The target was chorismate mutase from Treponema.

Target sequence: MQKRLYSIRGASCAENTAESITDAVREMCSKLFRENSISGDDIVNIIFSMTADLDALNAATALRRADTGTDTSSVPLFTAQEASIKGMLPKVIRVMITAYLPEGTKVKPVYINGAQALRPDFAQS

Starting antibody Fv, numbered sequentially along each chain: VH: QLQLQESGPGLVKPSETLTLTCTVSGGSISSSNYFWVWIRQPPGKGLEWIGHILYSGITFYNPSLKSRVTVSVDTSKNQFSLKLNSVAATDTALYYCARDNLTSYEWGIDIWGQGTLVTVSS VL: QSALTQPASVSGSPGQSITISCTGTSSDIGGYDLVSWYQQHPGKAPELMIYKVSTRPSGVSDRFSGSKSGNTASLTISGLQAEDEADYYCSSLTEDLTYVFGGGTKLTVL

Co-folded model of the target and the binder:
């Protein structure tokens, strides 16, 4: 089966504490890995963004600490601050996973813990 | 079938703290796709959103009440709670707990408790 | 911004159509497609009639429809029936992931 490169997105709200950020990253990434059948060996990188009101813990650090059921210990991680745009939602961690998946895969993004508001167009309305 | 039931005192004295608990039965409170919501309705008046909480403890509050309100969750008891400090006569209302369903195919308060009347009086 | 603006009352005759307006701002109705409508009969809890501006939950009559233009959402009830006599509330997501209700509209079926 030939694999192709895909981008898989997710988001979750969190409170500004290390515990809440870790819980949000664990839950969001665990769902992304499971629902898309992502193997750690197929991940090129994982990029996070965090709104400015979330500064208690780097999301990449949270992922390193989390037990997601997928080994990402050798995966390059990066975290950016989300641009402060009027009307954007607060308390949000976003993620983009770049990974090889079988050609023809229908990727399944994950929006949880209030971040569902960011993607009504993905709701398959 | 998931059901919600409010419990707490029917009478609270002015300046005291109102505490209500909502018990979730027929389903689990632990979902990243639901807000657990408190709404009130003063007698003969409209609905007012108080706040909501995710099972993980993430909260959002009505700005006009934020200084006096705390919403909390106890997943081990399948319950969430409202605490409203320094109550006055204007806090007399029917208090509802509810579930806001955030799934990709729905987004709305689809399950309501029956409501519990709280009177603030000397 | 504590409440969305609805007319206090509307009325119609059986078989007619009526529309209830709900006006907010660019920070709620205008900014998000997460407007809901609730029906409340006397002595009962509210019931969800419309969500995501225009979607009906399973079991809600197709006589109920919703729409939005700019900062104003609308609920339309066609083929009015006596059982439609109730209070109607709109709600919207606001910035900061909070919610706001409208003041409510009493519908009388004449």
């Amino acid at each position: 089966m030939q694999k192709r490169l895909y981008s898989i997105r997710g988001a979750s709200c969190a409170e500004n504490t290390a515990e809440s950020i870790t819980d949000a990253v664990r839950e969001m990434c665990s769902k992304l890995f499971r629902e898309n059948s992502i193997s750690g060996d197929d991940i090129v990188n994982i990029i996070f963004s965090m709104t400015a009101d979330l500064d208690a813990l780097n999301a990449a650090t949270a992922l390193r600490r989390a037990d997601t059921g997928t080994d990402t210990s050798s995966v390059p991680l990066f975290t950016a601050q989300e641009a402060s745009i009027k009307g954007m939602l607060p308390k949000v961690i976003r993620v983009m996973i770049t990974a090889y998946l079988p050609e023809g895969t229908k990727v399944k993004p994950v929006y949880i813990n209030g971040a569902q508001a960011l993607r009504p167009d993905f709701a398959q309305s | 079938q998931l059901q919600l039931q409010e419990s707490g005192p029917g009478l609270v004295k002015p300046s005291e703290t109102l505490t209500l608990t909502c018990t979730v039965s027929g389903g689990s409170i632990s979902s990243s796709n639901y807000f657990w919501v408190w709404i009130r309705q003063p007698p003969g008046k409209g609905l007012e959103w108080i706040g909501h909480i995710l099972y993980s403890g993430i909260t959002f509050y009505n700005p006009s009440l934020k200084s006096r309100v705390t919403v909390s969750v106890d997943t081990s008891k399948n319950q969430f709670s409202l605490k409203l400090n320094s109550v006055a006569a204007t806090d007399t209302a029917l208090y509802y707990c509810a579930r806001d369903n955030l799934t990709s195919y729905e987004w709305g308060i689809d399950i309501w408790g029956q409501g519990t009347l709280v009177t603030v009086s000397s | 911004q504590s409440a969305l603006t609805q007319p206090a009352s509307v009325s119609g005759s059986p078989g007619q159509s009526i529309t209830i307006s709900c006006t907010g701002t660019s920070s709620d109705i205008g900014g998000y497609d997460l407007v809901s409508w609730y029906q409340q009969h006397p002595g009962k809890a509210p019931e969800l009639m419309i969500y995501k501006v225009s979607t009906r939950p399973s079991g809600v009559s197709d006589r109920f429809s919703g729409s939005k233009s700019g900062n104003t959402a609308s609920l339309t009830i066609s083929g009015l029936q006596a059982e439609d006599e109730a209070d109607y509330y709109c709600s919207s997501l606001t910035e900061d992931l909070t919610y706001v209700f409208g003041g409510g509209t009493k519908l009388t079926v004449l």

All structures and binding outcomes here are computational predictions, and none has been measured.

## Step 1: Heavy 32 and 102

Heavy S32G + L102I gave a far poorer predicted binder. In CDR-H1, S32 had hydrogen-bonded to target E27, rested against I112 and made backbone hydrogen bonds with N113 and Q116. In CDR-H3, L102 had packed against target Q116. The variant could not be placed reliably, and neither substitution could be blamed alone.

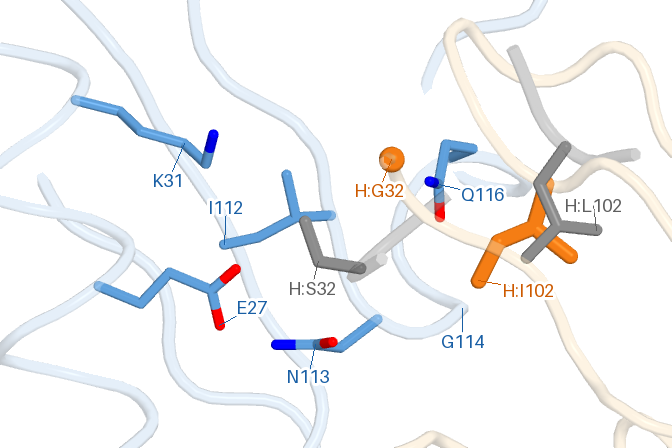
Heavy S32G + L102I laid onto the earlier pose near target E27, I112 and Q116, with old side chains gray, new ones orange and target residues blue. Dashes in these pictures mark polar contacts in a single prediction; the description keeps to bonds found in a majority of the models.

## Step 2: Heavy 32

With heavy S32G alone, computed binding fell sharply, so this substitution was damaging by itself. No dependable pose emerged. Glycine removes the serine hydroxyl and loosens the backbone, which may have unsettled the hydrogen bonds to target N113 and Q116.

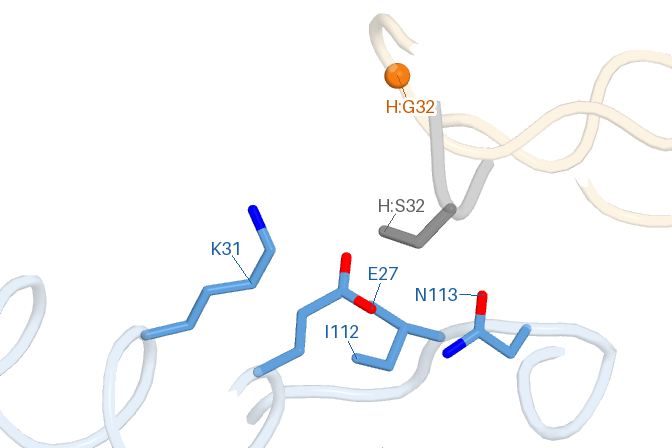
Heavy S32G laid onto the earlier pose near target E27, I112 and N113.

## Step 3: Heavy 104

Heavy S104V was predicted to impair binding. The serine had lain against target A123, while the valine's contacts were uncertain. A bulkier, beta-branched side chain may have suited this part of CDR-H3 poorly.

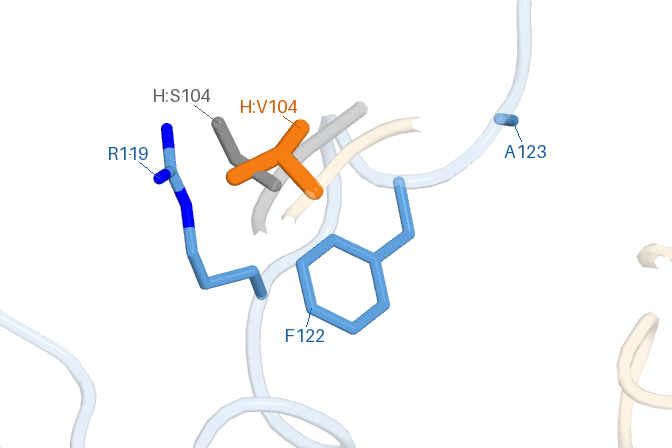
Heavy S104V with target R119, F122 and A123.

## Step 4: Light 52

Light K52Y left computed binding about the same. The CDR-L2 lysine had lacked a steady contact, whereas tyrosine packed against target F122, and light L97 gained a contact with target G114. The extra packing brought no clear benefit, and lysine was retained.

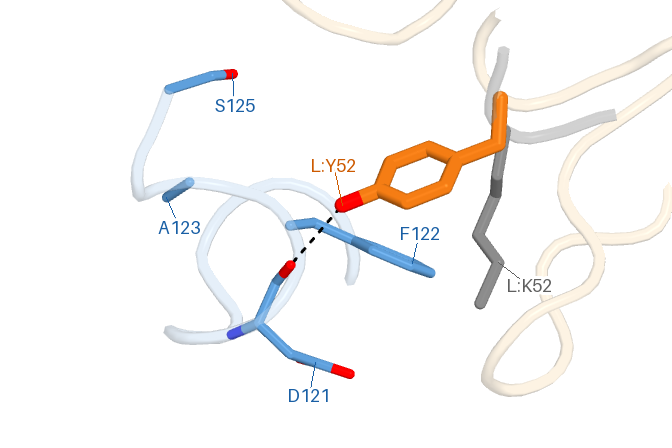
Light K52Y with target D121, F122 and A123.

## Step 5: Light 96 and 98

Light D96S + T98S made little predicted difference and was not kept. Before and after, light residue 96 only grazed target P90 and light residue 98 had no steady partner, consistent with peripheral roles for these CDR-L3 positions.

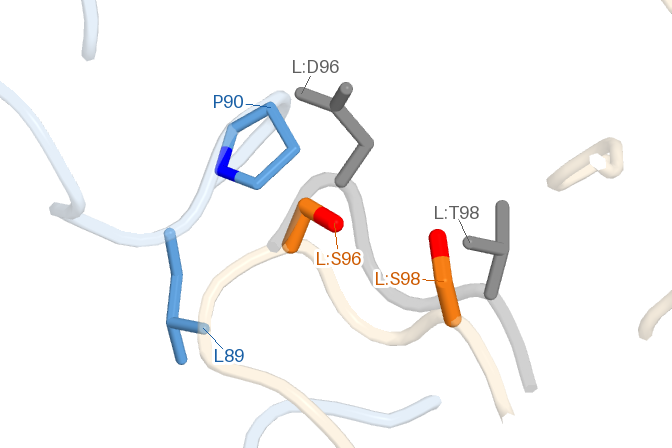
Light D96S + T98S with target L89 and P90.

## Step 6: Heavy 55 and 105

Heavy Y55K + Y105N brought a large predicted loss. In CDR-H2, Y55 had hydrogen-bonded to target E27, and in CDR-H3, Y105 had leaned on target Q124. Lysine might seem a natural partner for glutamate, but no reliable structure supported that pairing. The effects of the two substitutions could not be separated.

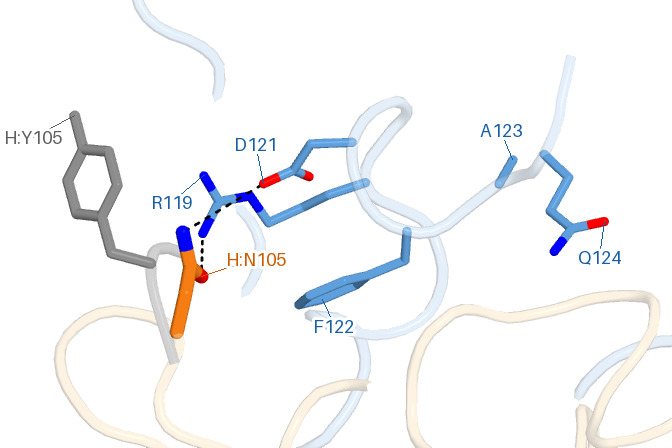
Heavy Y105N with target F122, A123 and Q124.

## Step 7: Heavy 54 and light 96

Heavy L54Y + light D96E was expected to hurt binding badly. Heavy L54 had packed against target N113, while light D96 had only brushed target P90. The larger tyrosine may have crowded the target loop, although the new arrangement was unresolved and neither substitution was tested alone.

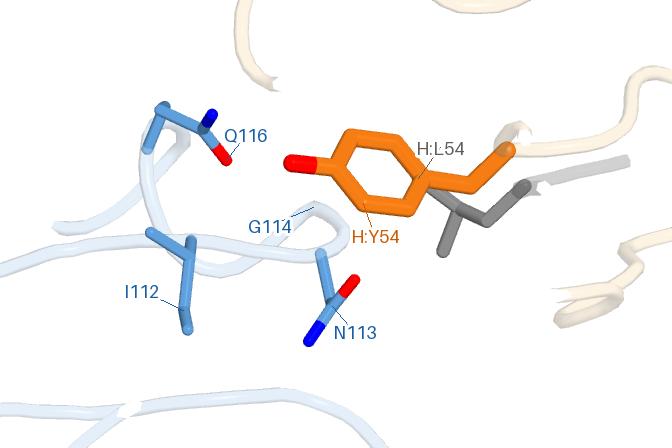
Heavy L54Y with target I112, N113 and G114.

## Step 8: Heavy 58 and 60

Computed binding dropped steeply with heavy I58R + F60Y. In CDR-H2, I58 had covered target A14 and E15, and F60 had rested on target K91. Both replacements add size and polarity, which could have disrupted this packing, but the variant had no trustworthy pose.

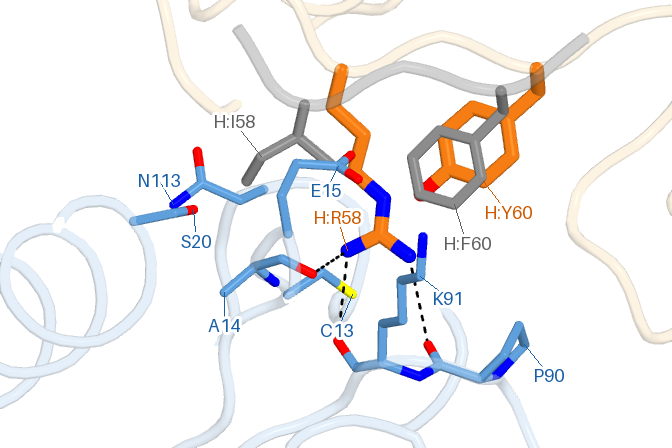
Heavy I58R + F60Y with target C13, A14, E15 and K91.

## Step 9: Heavy 58

Heavy I58E was a much poorer predicted binder, with no well-defined placement. It put a charge where isoleucine had packed against target A14 and E15. Repulsion from E15 was possible, but lost hydrophobic packing would also fit the preceding arginine variant.

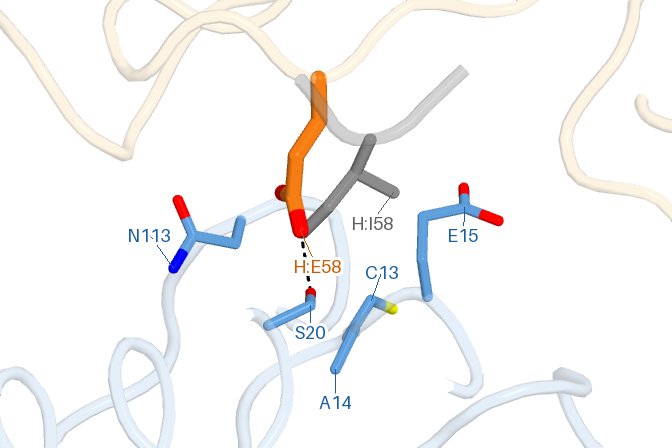
Heavy I58E with target C13, A14 and E15.

## Step 10: Heavy 55 and light 96

Heavy Y55P + light D96E was predicted to impair binding severely, and its contacts could not be assigned. Proline cannot reproduce the tyrosine's hydrogen bond to target E27 and may have distorted CDR-H2. That seemed a likelier cause than lengthening an acid that scarcely reached target P90, though the pair left this unproven.

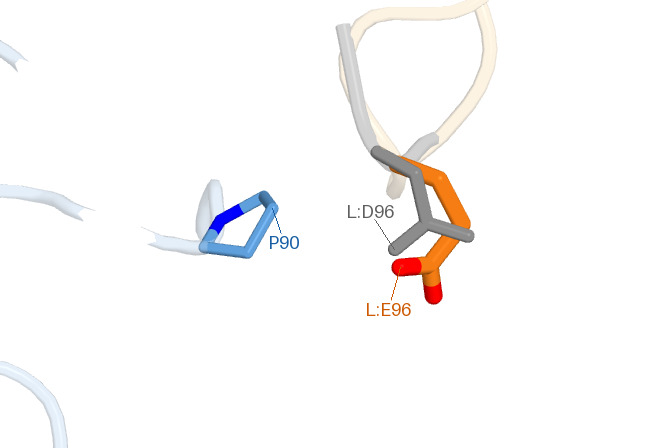
Light D96E with target P90.

## Step 11: Heavy 56

Heavy S56N was a better predicted binder and replaced the starting antibody as the best design so far. Serine had made glancing contact with target N113, and asparagine lightly touched both N113 and E27. Its longer amide may have suited these polar neighbors, but such faint contacts did not fully explain the gain.

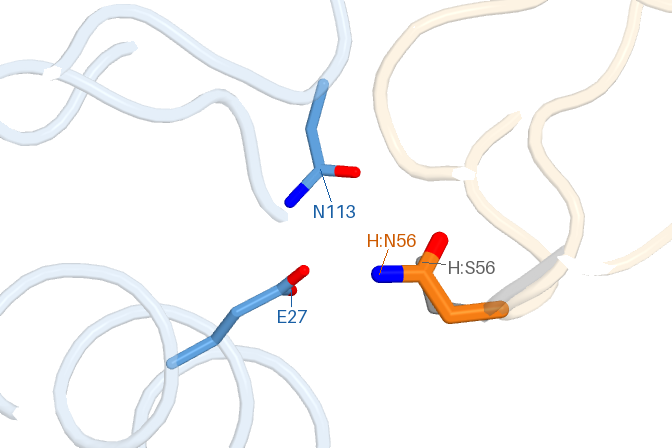
Heavy S56N with target E27 and N113.

## Step 12: Heavy 56

Heavy N56P caused a large predicted loss against that new design. Asparagine had skimmed target E27 and N113, while the proline variant could not be positioned with confidence. Proline lacks both a polar side chain and a backbone NH, and its ring may have strained the loop.

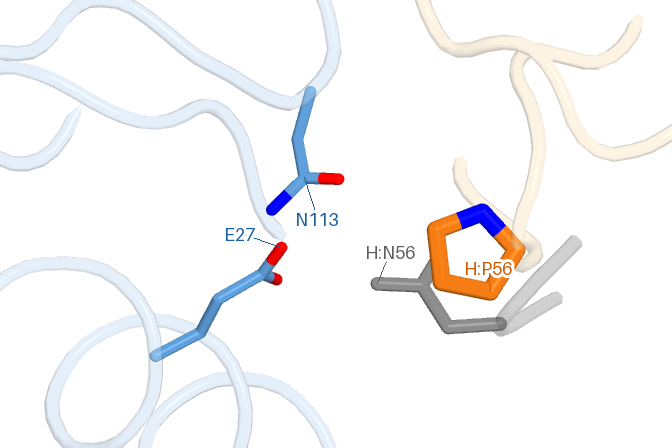
Heavy N56P with target E27 and N113.

## Step 13: Heavy 32 and 104

Computed binding went down with heavy S32T + S104A. Threonine preserved the contact with target I112 and the backbone bonds to N113 and Q116, and added packing against E27 and N113. Heavy S104 had by now formed a backbone hydrogen bond to target Q124, but alanine lost it and only grazed target A123. Either that loss or crowding by threonine could have been responsible.

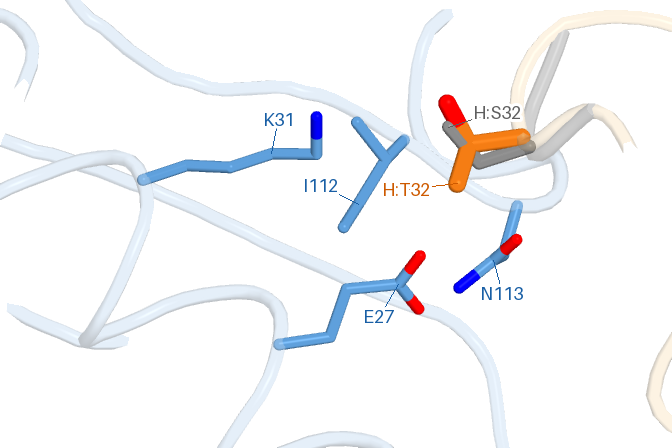
Heavy S32T with target E27, I112 and N113.

## Step 14: Heavy 56

Heavy N56D was expected to hurt binding greatly, and no credible pose was found. Aspartate is nearly the same shape as the asparagine that had approached target E27 and N113, but is negatively charged. Repulsion from E27 would explain why neutral serine and asparagine both fared better.

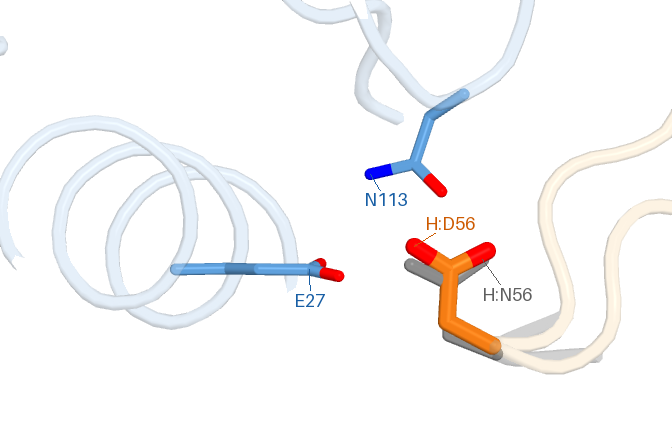
Heavy N56D laid onto the earlier pose near target E27 and N113.

## Step 15: Heavy 104 and 105

Heavy S104G + Y105T produced a predicted gain and joined heavy S56N in the best design so far. Both old residues had hydrogen-bonded with target Q124, and the tyrosine had packed against target P120, A123 and Q124. Their replacements merely brushed target F122, while light E95 gained a contact with target G87. Smaller residues may have let CDR-H3 settle differently despite the lost contacts, but neither substitution could be credited alone.

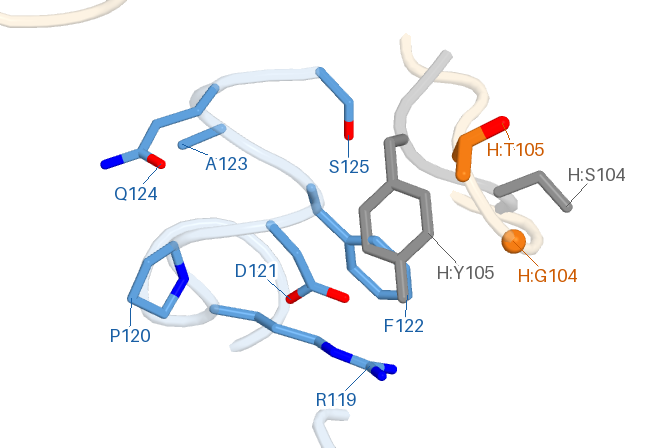
Heavy S104G + Y105T with target P120, F122, A123 and Q124.

## Step 16: Heavy 55 and 104

Heavy Y55L + G104S made a far poorer predicted binder, with an uncertain pose. Leucine lacks the hydroxyl suited to bonding with target E27, and serine restored a side chain where glycine had grazed target F122. Every replacement of heavy Y55 had accompanied a large predicted loss, though always alongside another substitution.

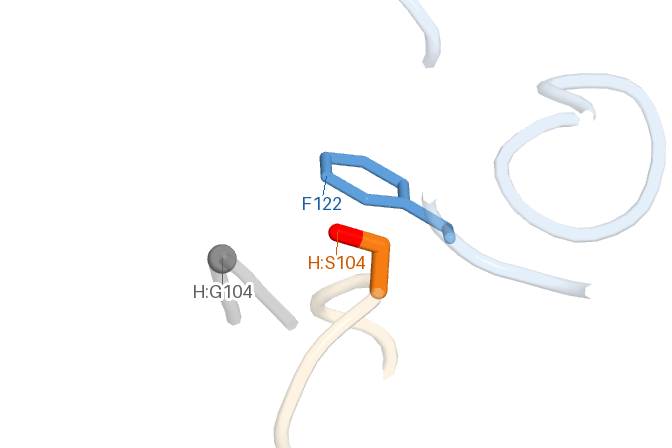
Heavy G104S laid onto the earlier pose near target F122.

## Step 17: Light 99

Light Y99E was predicted to improve binding and was kept. Neither residue made steady contact with the target. Elsewhere, light L97 gained packing against target P90, and heavy S32 lost a hydrogen bond to target E27. The contacts did not explain the gain, which may have come from an indirect adjustment of CDR-L3.

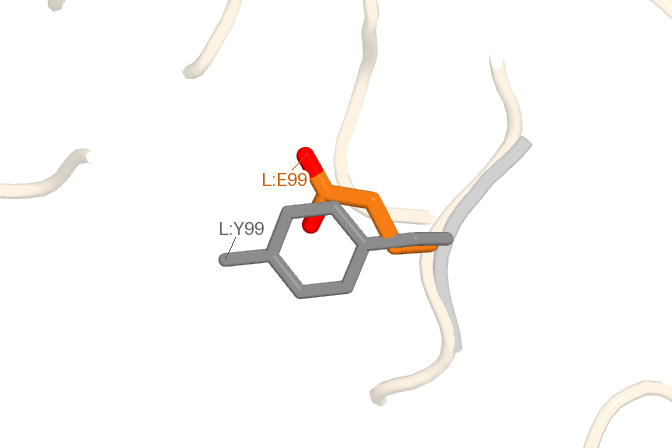
Light Y99E, with no target residue close enough to be drawn.

## What the predictions favor

The best design overall carried heavy S56N + S104G + Y105T and light Y99E. It was a far better predicted binder than the start, with a confidently modelled interface.

Final sequence: VH: QLQLQESGPGLVKPSETLTLTCTVSGGSISSSNYFWVWIRQPPGKGLEWIGHILYNGITFYNPSLKSRVTVSVDTSKNQFSLKLNSVAATDTALYYCARDNLTGTEWGIDIWGQGTLVTVSS VL: QSALTQPASVSGSPGQSITISCTGTSSDIGGYDLVSWYQQHPGKAPELMIYKVSTRPSGVSDRFSGSKSGNTASLTISGLQAEDEADYYCSSLTEDLTEVFGGGTKLTVL

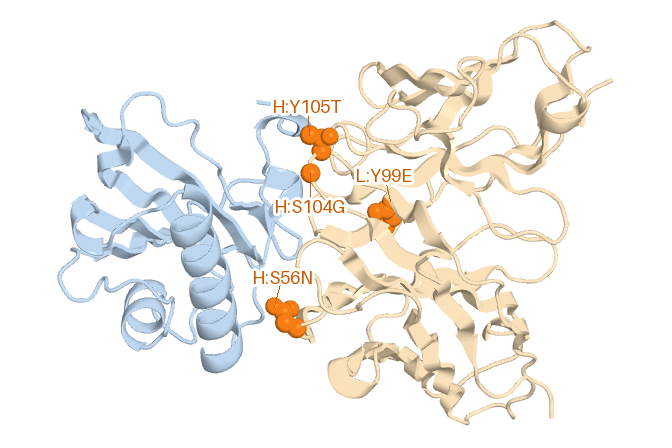
The whole final complex, with the target pale blue, the binder pale orange and side chains that differ from the start as orange spheres.

The predictions favor preserving the heavy-chain grip on target residues 112 to 117: a small serine at heavy 32, a hydrogen-bonding N33, and nonpolar packing from heavy F35, L54, L102 and W107. Near target E27, they favor tyrosine at heavy 55 and a neutral amide at heavy 56. Hydrophobic heavy I58 and F60, with the backbone of heavy T59, hold the patch around target C13, E15 and K91.

In CDR-H3, the preferred pair is glycine at 104 and threonine at 105. In the final model, heavy L102, G104 and E106 made backbone hydrogen bonds to target R119. On the light chain, glutamate is favored at 99, while Y32 and L97 covered target L89, and L34 and K52 met target F122. Light D33 and E95 hydrogen-bonded to target Q124 and G87, respectively.

The predictions argue against glycine at heavy 32, proline or aspartate at heavy 56, glutamate at heavy 58 and valine at heavy 104. Paired substitutions also suggest caution about enlarging heavy L54 or replacing heavy Y55. Added contacts alone were an unreliable guide to predicted binding.